# Substitutions in a minibinder against a Roadblock/LAMTOR2 domain protein

An arginine on a target loop was the most distinctive residue of the site, offering its charge to binder aspartates, its side chain to an aromatic ring and its backbone to a hydrogen bond. The target was a Roadblock/LAMTOR2 domain-containing protein from Myxococcota, and the binder was a 75-residue minibinder. All structures and outcomes were computed predictions, and binding was never measured.

Target sequence: METQQIEKRPLRLPPLPRPGKPLYERRRNRFQDTKSALIAAFDGAVSRGELDLVVVADESGFVVSQSTTDLDLTMLAAVTPLVGRGRARATVKRDGQERGLSVKAIEVLGETLYVACLGGKFGSRERELATSASAAKRILLS

Starting design: QPPKKVILIIRIPKPSSKSLEIILETPDLEADFDAEKGEATIHYKDDPTVSYRVQVLSMERIGDILIAHAHLIRN

In silico complex, binder last:
């Protein structure tokens, strides 16, 4: 594990030192295409698995991408790395009802990301977690 | 007198129908407190290089268990 890291951000818009209209436009378009593709993949998983949501968090617990939902995922993303590392157990409730949580780590471009699925039945959730993790890795590497 | 278990409860300041309640249980976390700011850095006892910053809302001790309610602080 890295000691601390605040600057590894390959999935975000580049810092300002990259001016220039054509390069900036390509990076912006690729960012939007990648974002849309991830959301579409996760929405498919939600539908097939009857899940509440899929979310991807970075090692610091910030949301990288998520399925379409009105739920506030900030706190779930924050704890997802701890759960994914096996260092914590999380109980998640939605409207007072406990929802199953499954988390899987993936490696993308030297960075560890955590894919989390909430809800559904255990078998469907685990299947869709694997599918979402594979899709996220493929899409982010494209 | 040190607690045997720390339970960190991540709270949303304004709960709503869009909120998830999350209760996080981990026996191997430690907290380094900054009393001036009311913040803490939460890290694993055996790997302090993996850490999280939180704004501490409250702490309560029940026997050997320390329960902390906190908000995550982003970078």
């Amino acid at each position: 594990m890295e000691t601390q890291q605040i600057e590894k951000r390959p999935l975000r818009l580049p810092p300002l030192p990259r001016p220039g209209k054509p390069l900036y436009e390509r990076r912006r378009n690729r960012f939007q295409d990648t974002k849309s593709a991830l959301i579409a993949a996760f929405d498919g998983a939600v539908s097939r698995g009857e899940l509440d949501l899929v979310v991807v968090a970075d090692e610091s617990g910030f949301v990288v991408s998520q399925s379409t939902t009105d739920l506030d995922l900030t706190m779930l993303a924050a704890v997802t790395p701890l759960v994914g590392r096996g260092r914590a157990r999380a109980t998640v409730k939605r409207d007072g009802q406990e929802r199953g949580l499954s988390v899987k780590a993936i490696e993308v471009l030297g960075e560890t990301l955590y894919v989390a699925c909430l809800g559904g039945k255990f078998g469907s959730r685990e299947r869709e977690l694997a599918t979402s993790a594979s899709a996220a890795k493929r899409i982010l590497l494209s | 007198q040190p607690p045997k278990k720390v339970i960190l409860i991540i709270r949303i300041p304004k709960p709503s129908s869009k909120s998830l309640e999350i209760i996080l249980e981990t026996p191997d976390l430690e907290a380094d407190f900054d009393a001036e700011k009311g913040e803490a850095t939460i890290h694993y006892k055996d790997d302090p290089t993996v850490s999280y910053r939180v704004q501490v809302l409250s702490m309560e001790r029940i026997g050997d268990i320390l329960i902390a309610h906190a908000h995550l602080i982003r970078n």

In the starting design, binder strand 2 paired with the backbone of target R89, T91 and K93. Binder L20, I22 and L24 lay against a largely hydrophobic surface between that strand and a target helix. Binder D28 and D46 formed salt bridges with the loop arginine, R87.

## R11W+L24V

The R11W+L24V mutant was predicted to bind worse than the starting design. Binder R11, in strand 1, had only grazed target M75, whereas L24, in strand 2, had rested against target V79, A88 and A90. The mutant could not be placed reliably. Valine may have been too short for this patch, or tryptophan too bulky, but their effects were not separated.

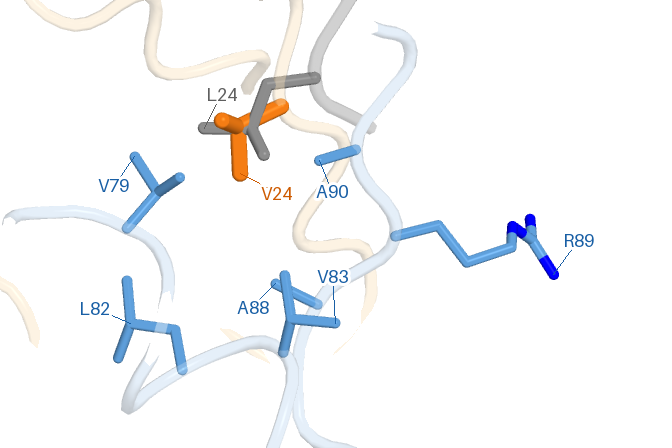
L24V near target V79, A88 and A90, with the old side chain gray, the new one orange and target residues blue. Here and below, any dashes link polar atoms that lie close in one sampled model; a bond that most other predictions lack is treated as absent in the text.

## I23P+E25F

I23P+E25F was also predicted to bind worse. Both positions lay in binder strand 2, where their backbones had hydrogen-bonded to target T91 and R89, respectively, and the mutant gave no dependable complex. Proline lacks an amide hydrogen and plausibly disrupted the pairing, although phenylalanine may have contributed.

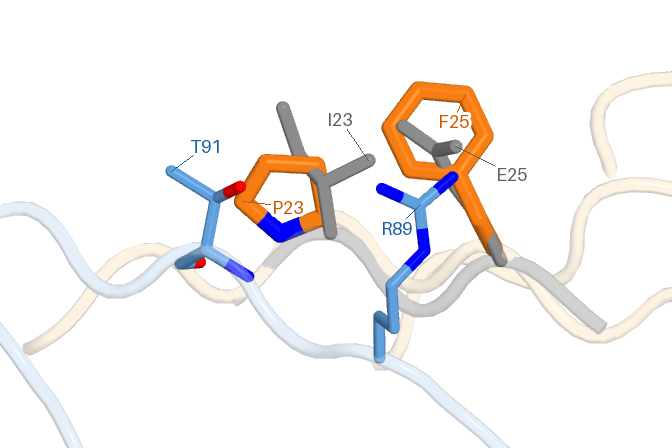
I23P+E25F beside target R89 and T91.

## L20I

Predicted binding worsened with L20I alone. This binder loop leucine had nestled among target L71, L76, V92, R94 and L118, while the mutant's placement was uncertain. Isoleucine is similarly hydrophobic but branches nearer the backbone, which suggested a pocket sensitive to shape.

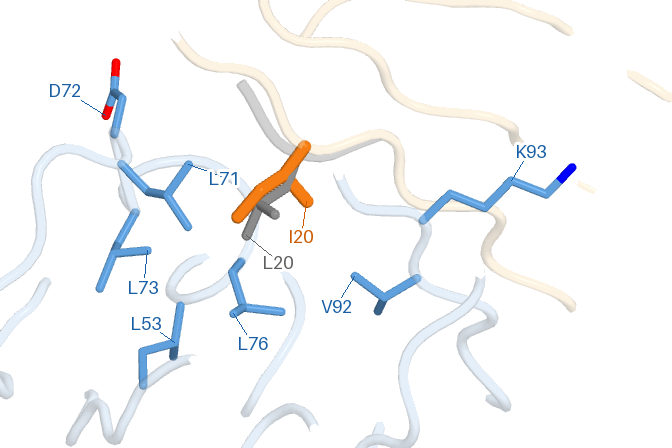
L20I among target L71, L76 and V92.

## K18R+V50I

K18R+V50I left predicted binding about the same and was not retained. In the binder loop, R18 kept the lysine's contact with target D70 and its backbone bond to target D72, adding a hydrogen bond to the D70 backbone. Binder position 50, in strand 5, merely brushed target R85 with either side chain. Binder E25 gained a salt bridge to target R89, without evident benefit.

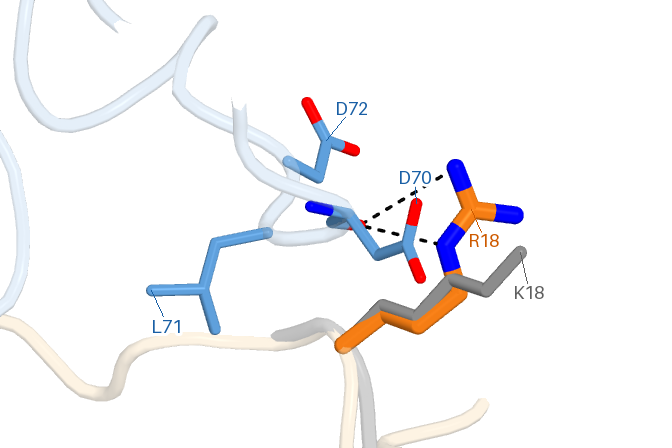
K18R alongside target D70, L71 and D72.

## T49H

The T49H mutant was predicted to bind about as well as the starting design, which remained the best design so far. Neither side chain at this binder loop position engaged the target steadily. Elsewhere, binder Y44 lost its contact with target L82, apparently at little cost.

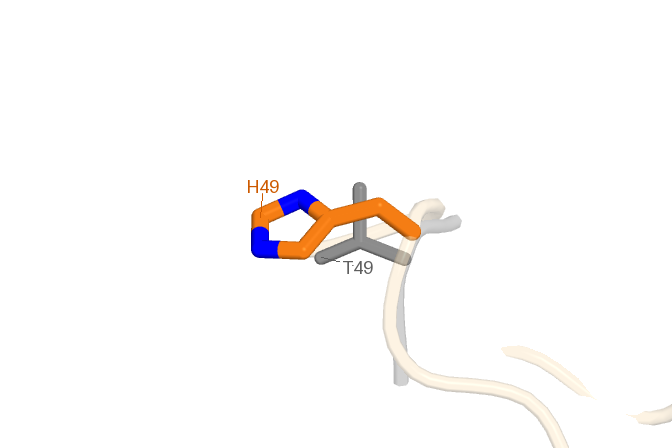
T49H, with the old binder overlaid on the new pose and no target residue near enough to draw.

## E21D+I22W

With E21D+I22W, the binder was predicted to bind worse. In strand 2, E21 had paired with and leaned on target K93, while I22 had contacted target M75, L76 and V79. No trustworthy arrangement emerged for the mutant. Tryptophan may have crowded the helix, and aspartate generally favors strands less than glutamate does, so either could have been responsible.

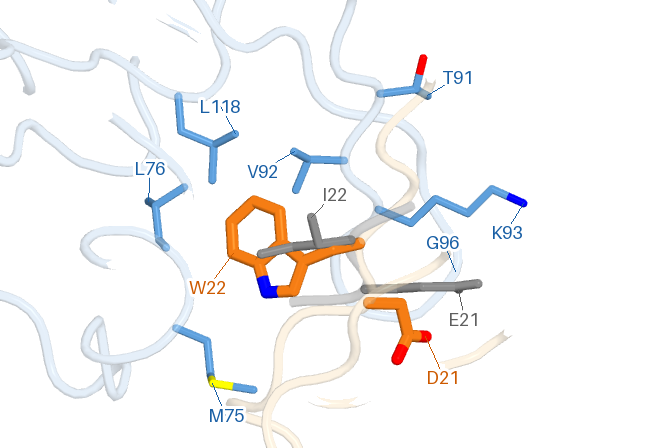
E21D+I22W near target M75, L76 and K93.

## Y52Q

Y52Q made little difference to predicted binding and was not carried forward. The tyrosine, in binder strand 5, had lain against target L82 and hydrogen-bonded to target R85, whereas glutamine made no lasting contact. The tyrosine's contacts were perhaps dispensable, or offset by a new salt bridge between binder E25 and target R89.

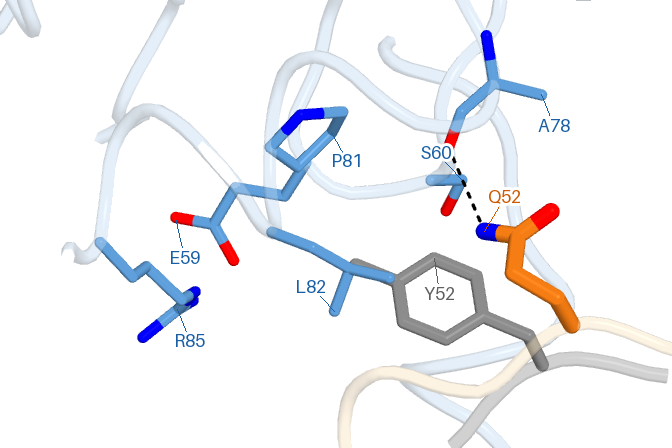
Y52Q near target A78, L82 and R85.

## I12S+T26S

I12S+T26S was predicted to bind better and became the best design so far. Serine at binder loop position 12 retained only a glancing contact with target M75, against which isoleucine had packed. In strand 2, S26 preserved the threonine's hydrogen bond to the target R87 backbone and its contact with target A88.

The gains lay elsewhere: binder E25 formed a salt bridge with target R89, binder D28 settled against target R87, and binder Y44 hydrogen-bonded to the target L82 backbone. Smaller side chains may have allowed a closer fit, but neither substitution could be credited alone.

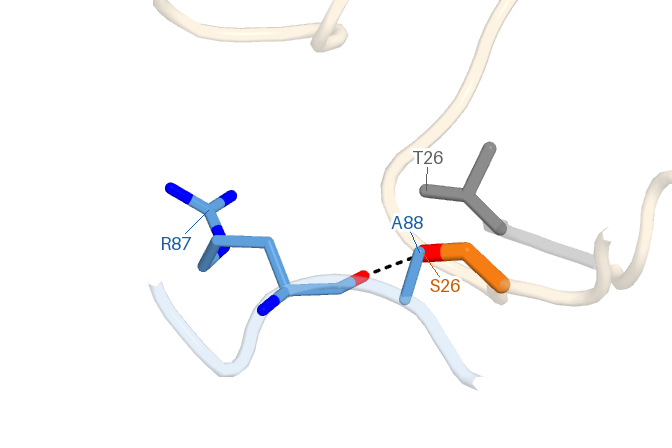
T26S beside target R87 and A88.

## I10L

Adding I10L improved predicted binding again, and the substitution was kept. In binder strand 1, isoleucine had packed against target M75, whereas leucine only skimmed target M75 and V79. Hydrogen bonds from binder Y44 and R74 to the backbones of target L82 and T74, respectively, were lost. These contacts did not explain the improvement.

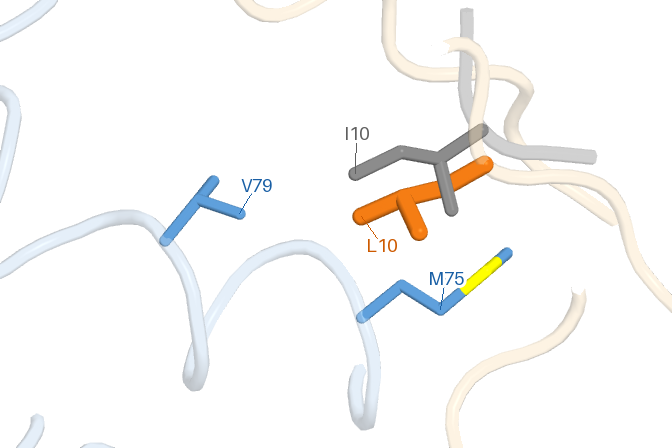
I10L facing target M75 and V79.

## S17D

S17D was predicted to bind much like the best design so far and was set aside. The binder loop serine had lightly touched target L71 and D95, and aspartate kept only the faint L71 contact, consistent with a peripheral position.

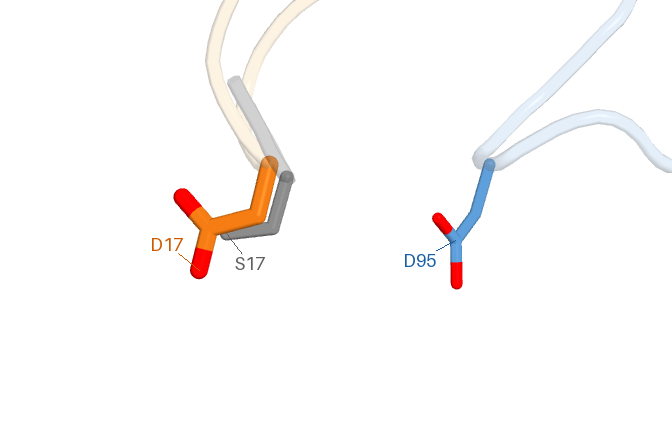
S17D near target D95.

## L20K

The L20K mutant was predicted to bind far worse. Binder L20 had occupied the pocket lined by target L76, V92, R94 and L118, and with lysine no reliable binding mode was found. Burying a charge there was probably costly. Together with L20I, this suggested a need for both leucine's hydrophobicity and its shape.

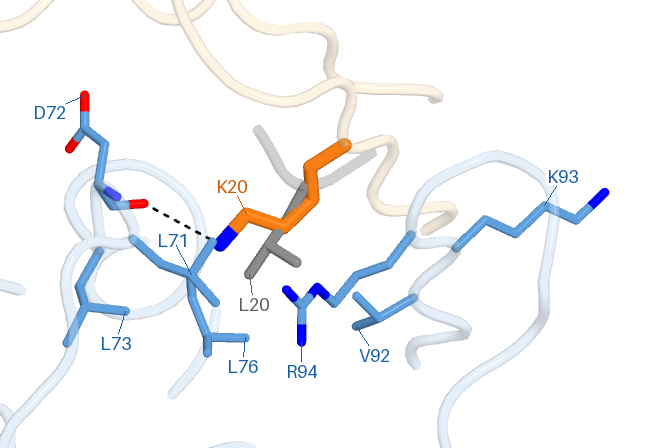
L20K among target L76, V92 and R94.

## L10Y

Worse binding was predicted for L10Y. Tyrosine in binder strand 1 pressed against target M75 and V79, which leucine had scarcely reached, and binder I22 gained a contact with target V92. Both isoleucine and tyrosine thus made fuller contact than leucine yet fared worse, hinting that a light touch suited this part of the helix.

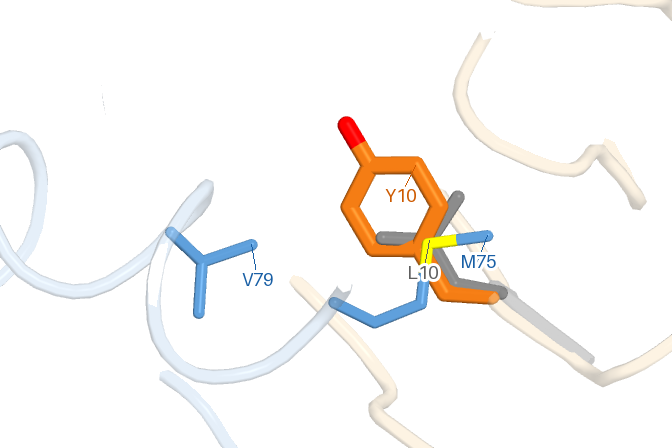
L10Y facing target M75 and V79.

## P27N

P27N was predicted to bind better, and it joined I10L+I12S+T26S in the best design so far. Neither proline nor asparagine at this binder loop position held a steady contact with the target, so the contacts offered no explanation. Removing proline may have relaxed the backbone between binder S26 and D28, both of which engaged target R87.

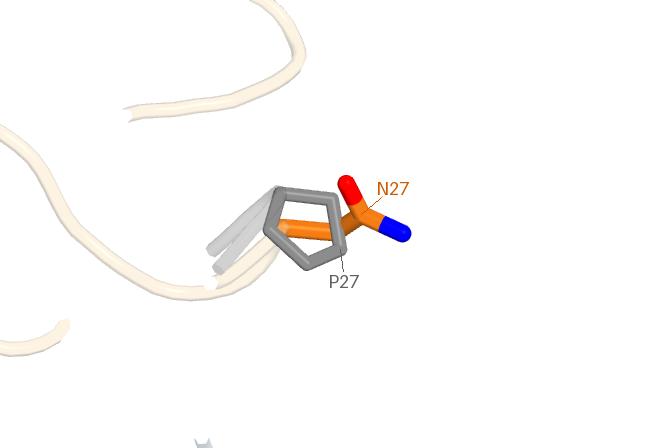
P27N, with no target residue close enough to be shown.

## S19D+S26I

Predicted binding was far worse for S19D+S26I. Binder loop residue S19 had grazed target K93, whereas D19 brought its negative charge near target D72. In strand 2, I26 lost the serine's hydrogen bond to target R87 and its contact with target A88. Binder L24 and D28 also stopped packing against target A88 and R87, respectively, although binder L20 gained contact with target L71. Charge repulsion, loss of the hydroxyl shared by serine and threonine, or both could have caused the decline.

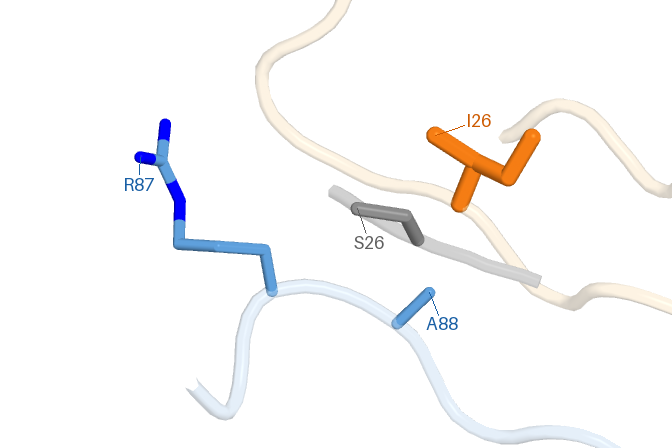
S26I beside target R87 and A88.

## L72Q

L72Q was predicted to bind worse than the best design so far. In binder strand 6, glutamine kept the leucine's contact with target M75 and added a hydrogen bond to its backbone. Binder Y44 gained contact with target R85, while binder Y52 lost a hydrogen bond to the target A78 backbone. The new bond may not have repaid the cost of placing a polar amide against a hydrophobic surface.

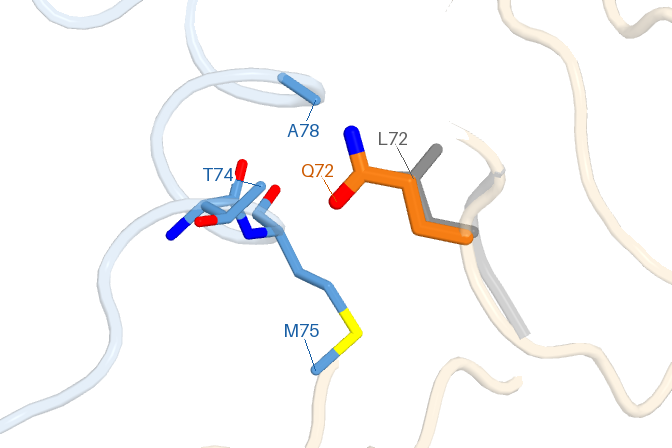
L72Q near target T74, M75 and A78.

## Y44F

Predicted binding was essentially unchanged by Y44F, which was not adopted. In binder strand 4, phenylalanine maintained the tyrosine's packing against target L82 and R87 and also reached target R85. The hydroxyl therefore appeared dispensable.

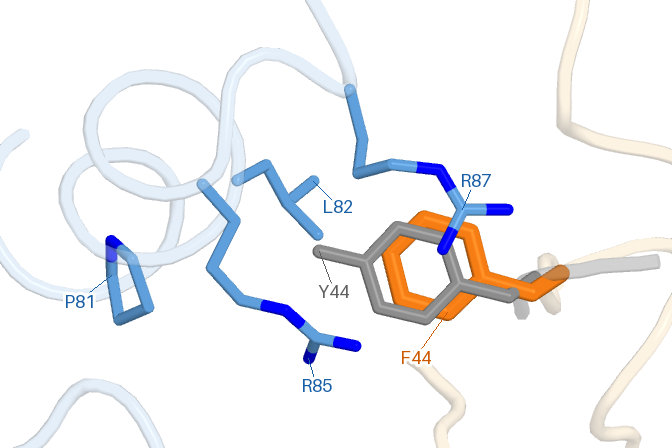
Y44F among target P81, L82, R85 and R87.

## The final design and the target's preferences

The best design overall carried I10L+I12S+T26S+P27N. It was predicted to bind far better than the starting design, with a confidently modelled interface.

Final design: QPPKKVILILRSPKPSSKSLEIILESNDLEADFDAEKGEATIHYKDDPTVSYRVQVLSMERIGDILIAHAHLIRN

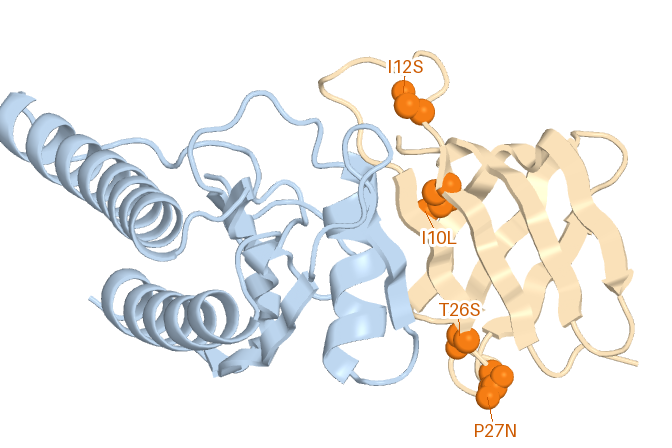
The whole final complex, with the target pale blue, the binder pale orange and side chains that differ from the start as orange spheres.

The predictions favored a binder whose positions 21, 23 and 25 paired with the target strand, with leucine at 20 in the pocket and aliphatic I22 and L24 against the neighboring hydrophobic surface. Around target R87, they favored a small hydroxyl side chain at binder position 26 and asparagine over proline at 27. Either tyrosine or phenylalanine served at 44, and binder D28 and D46 supplied salt bridges, though neither was varied. Near target M75, leucine was preferred at binder positions 10 and 72.

The predictions argued against isoleucine or lysine at binder position 20, tyrosine at 10 and glutamine at 72. Less certainly, because these substitutions came in pairs, they disfavored proline, added bulk or a shortened hydrophobic side chain in strand 2, and an acidic residue near target D72. Additional contacts alone were a poor guide to better predicted binding.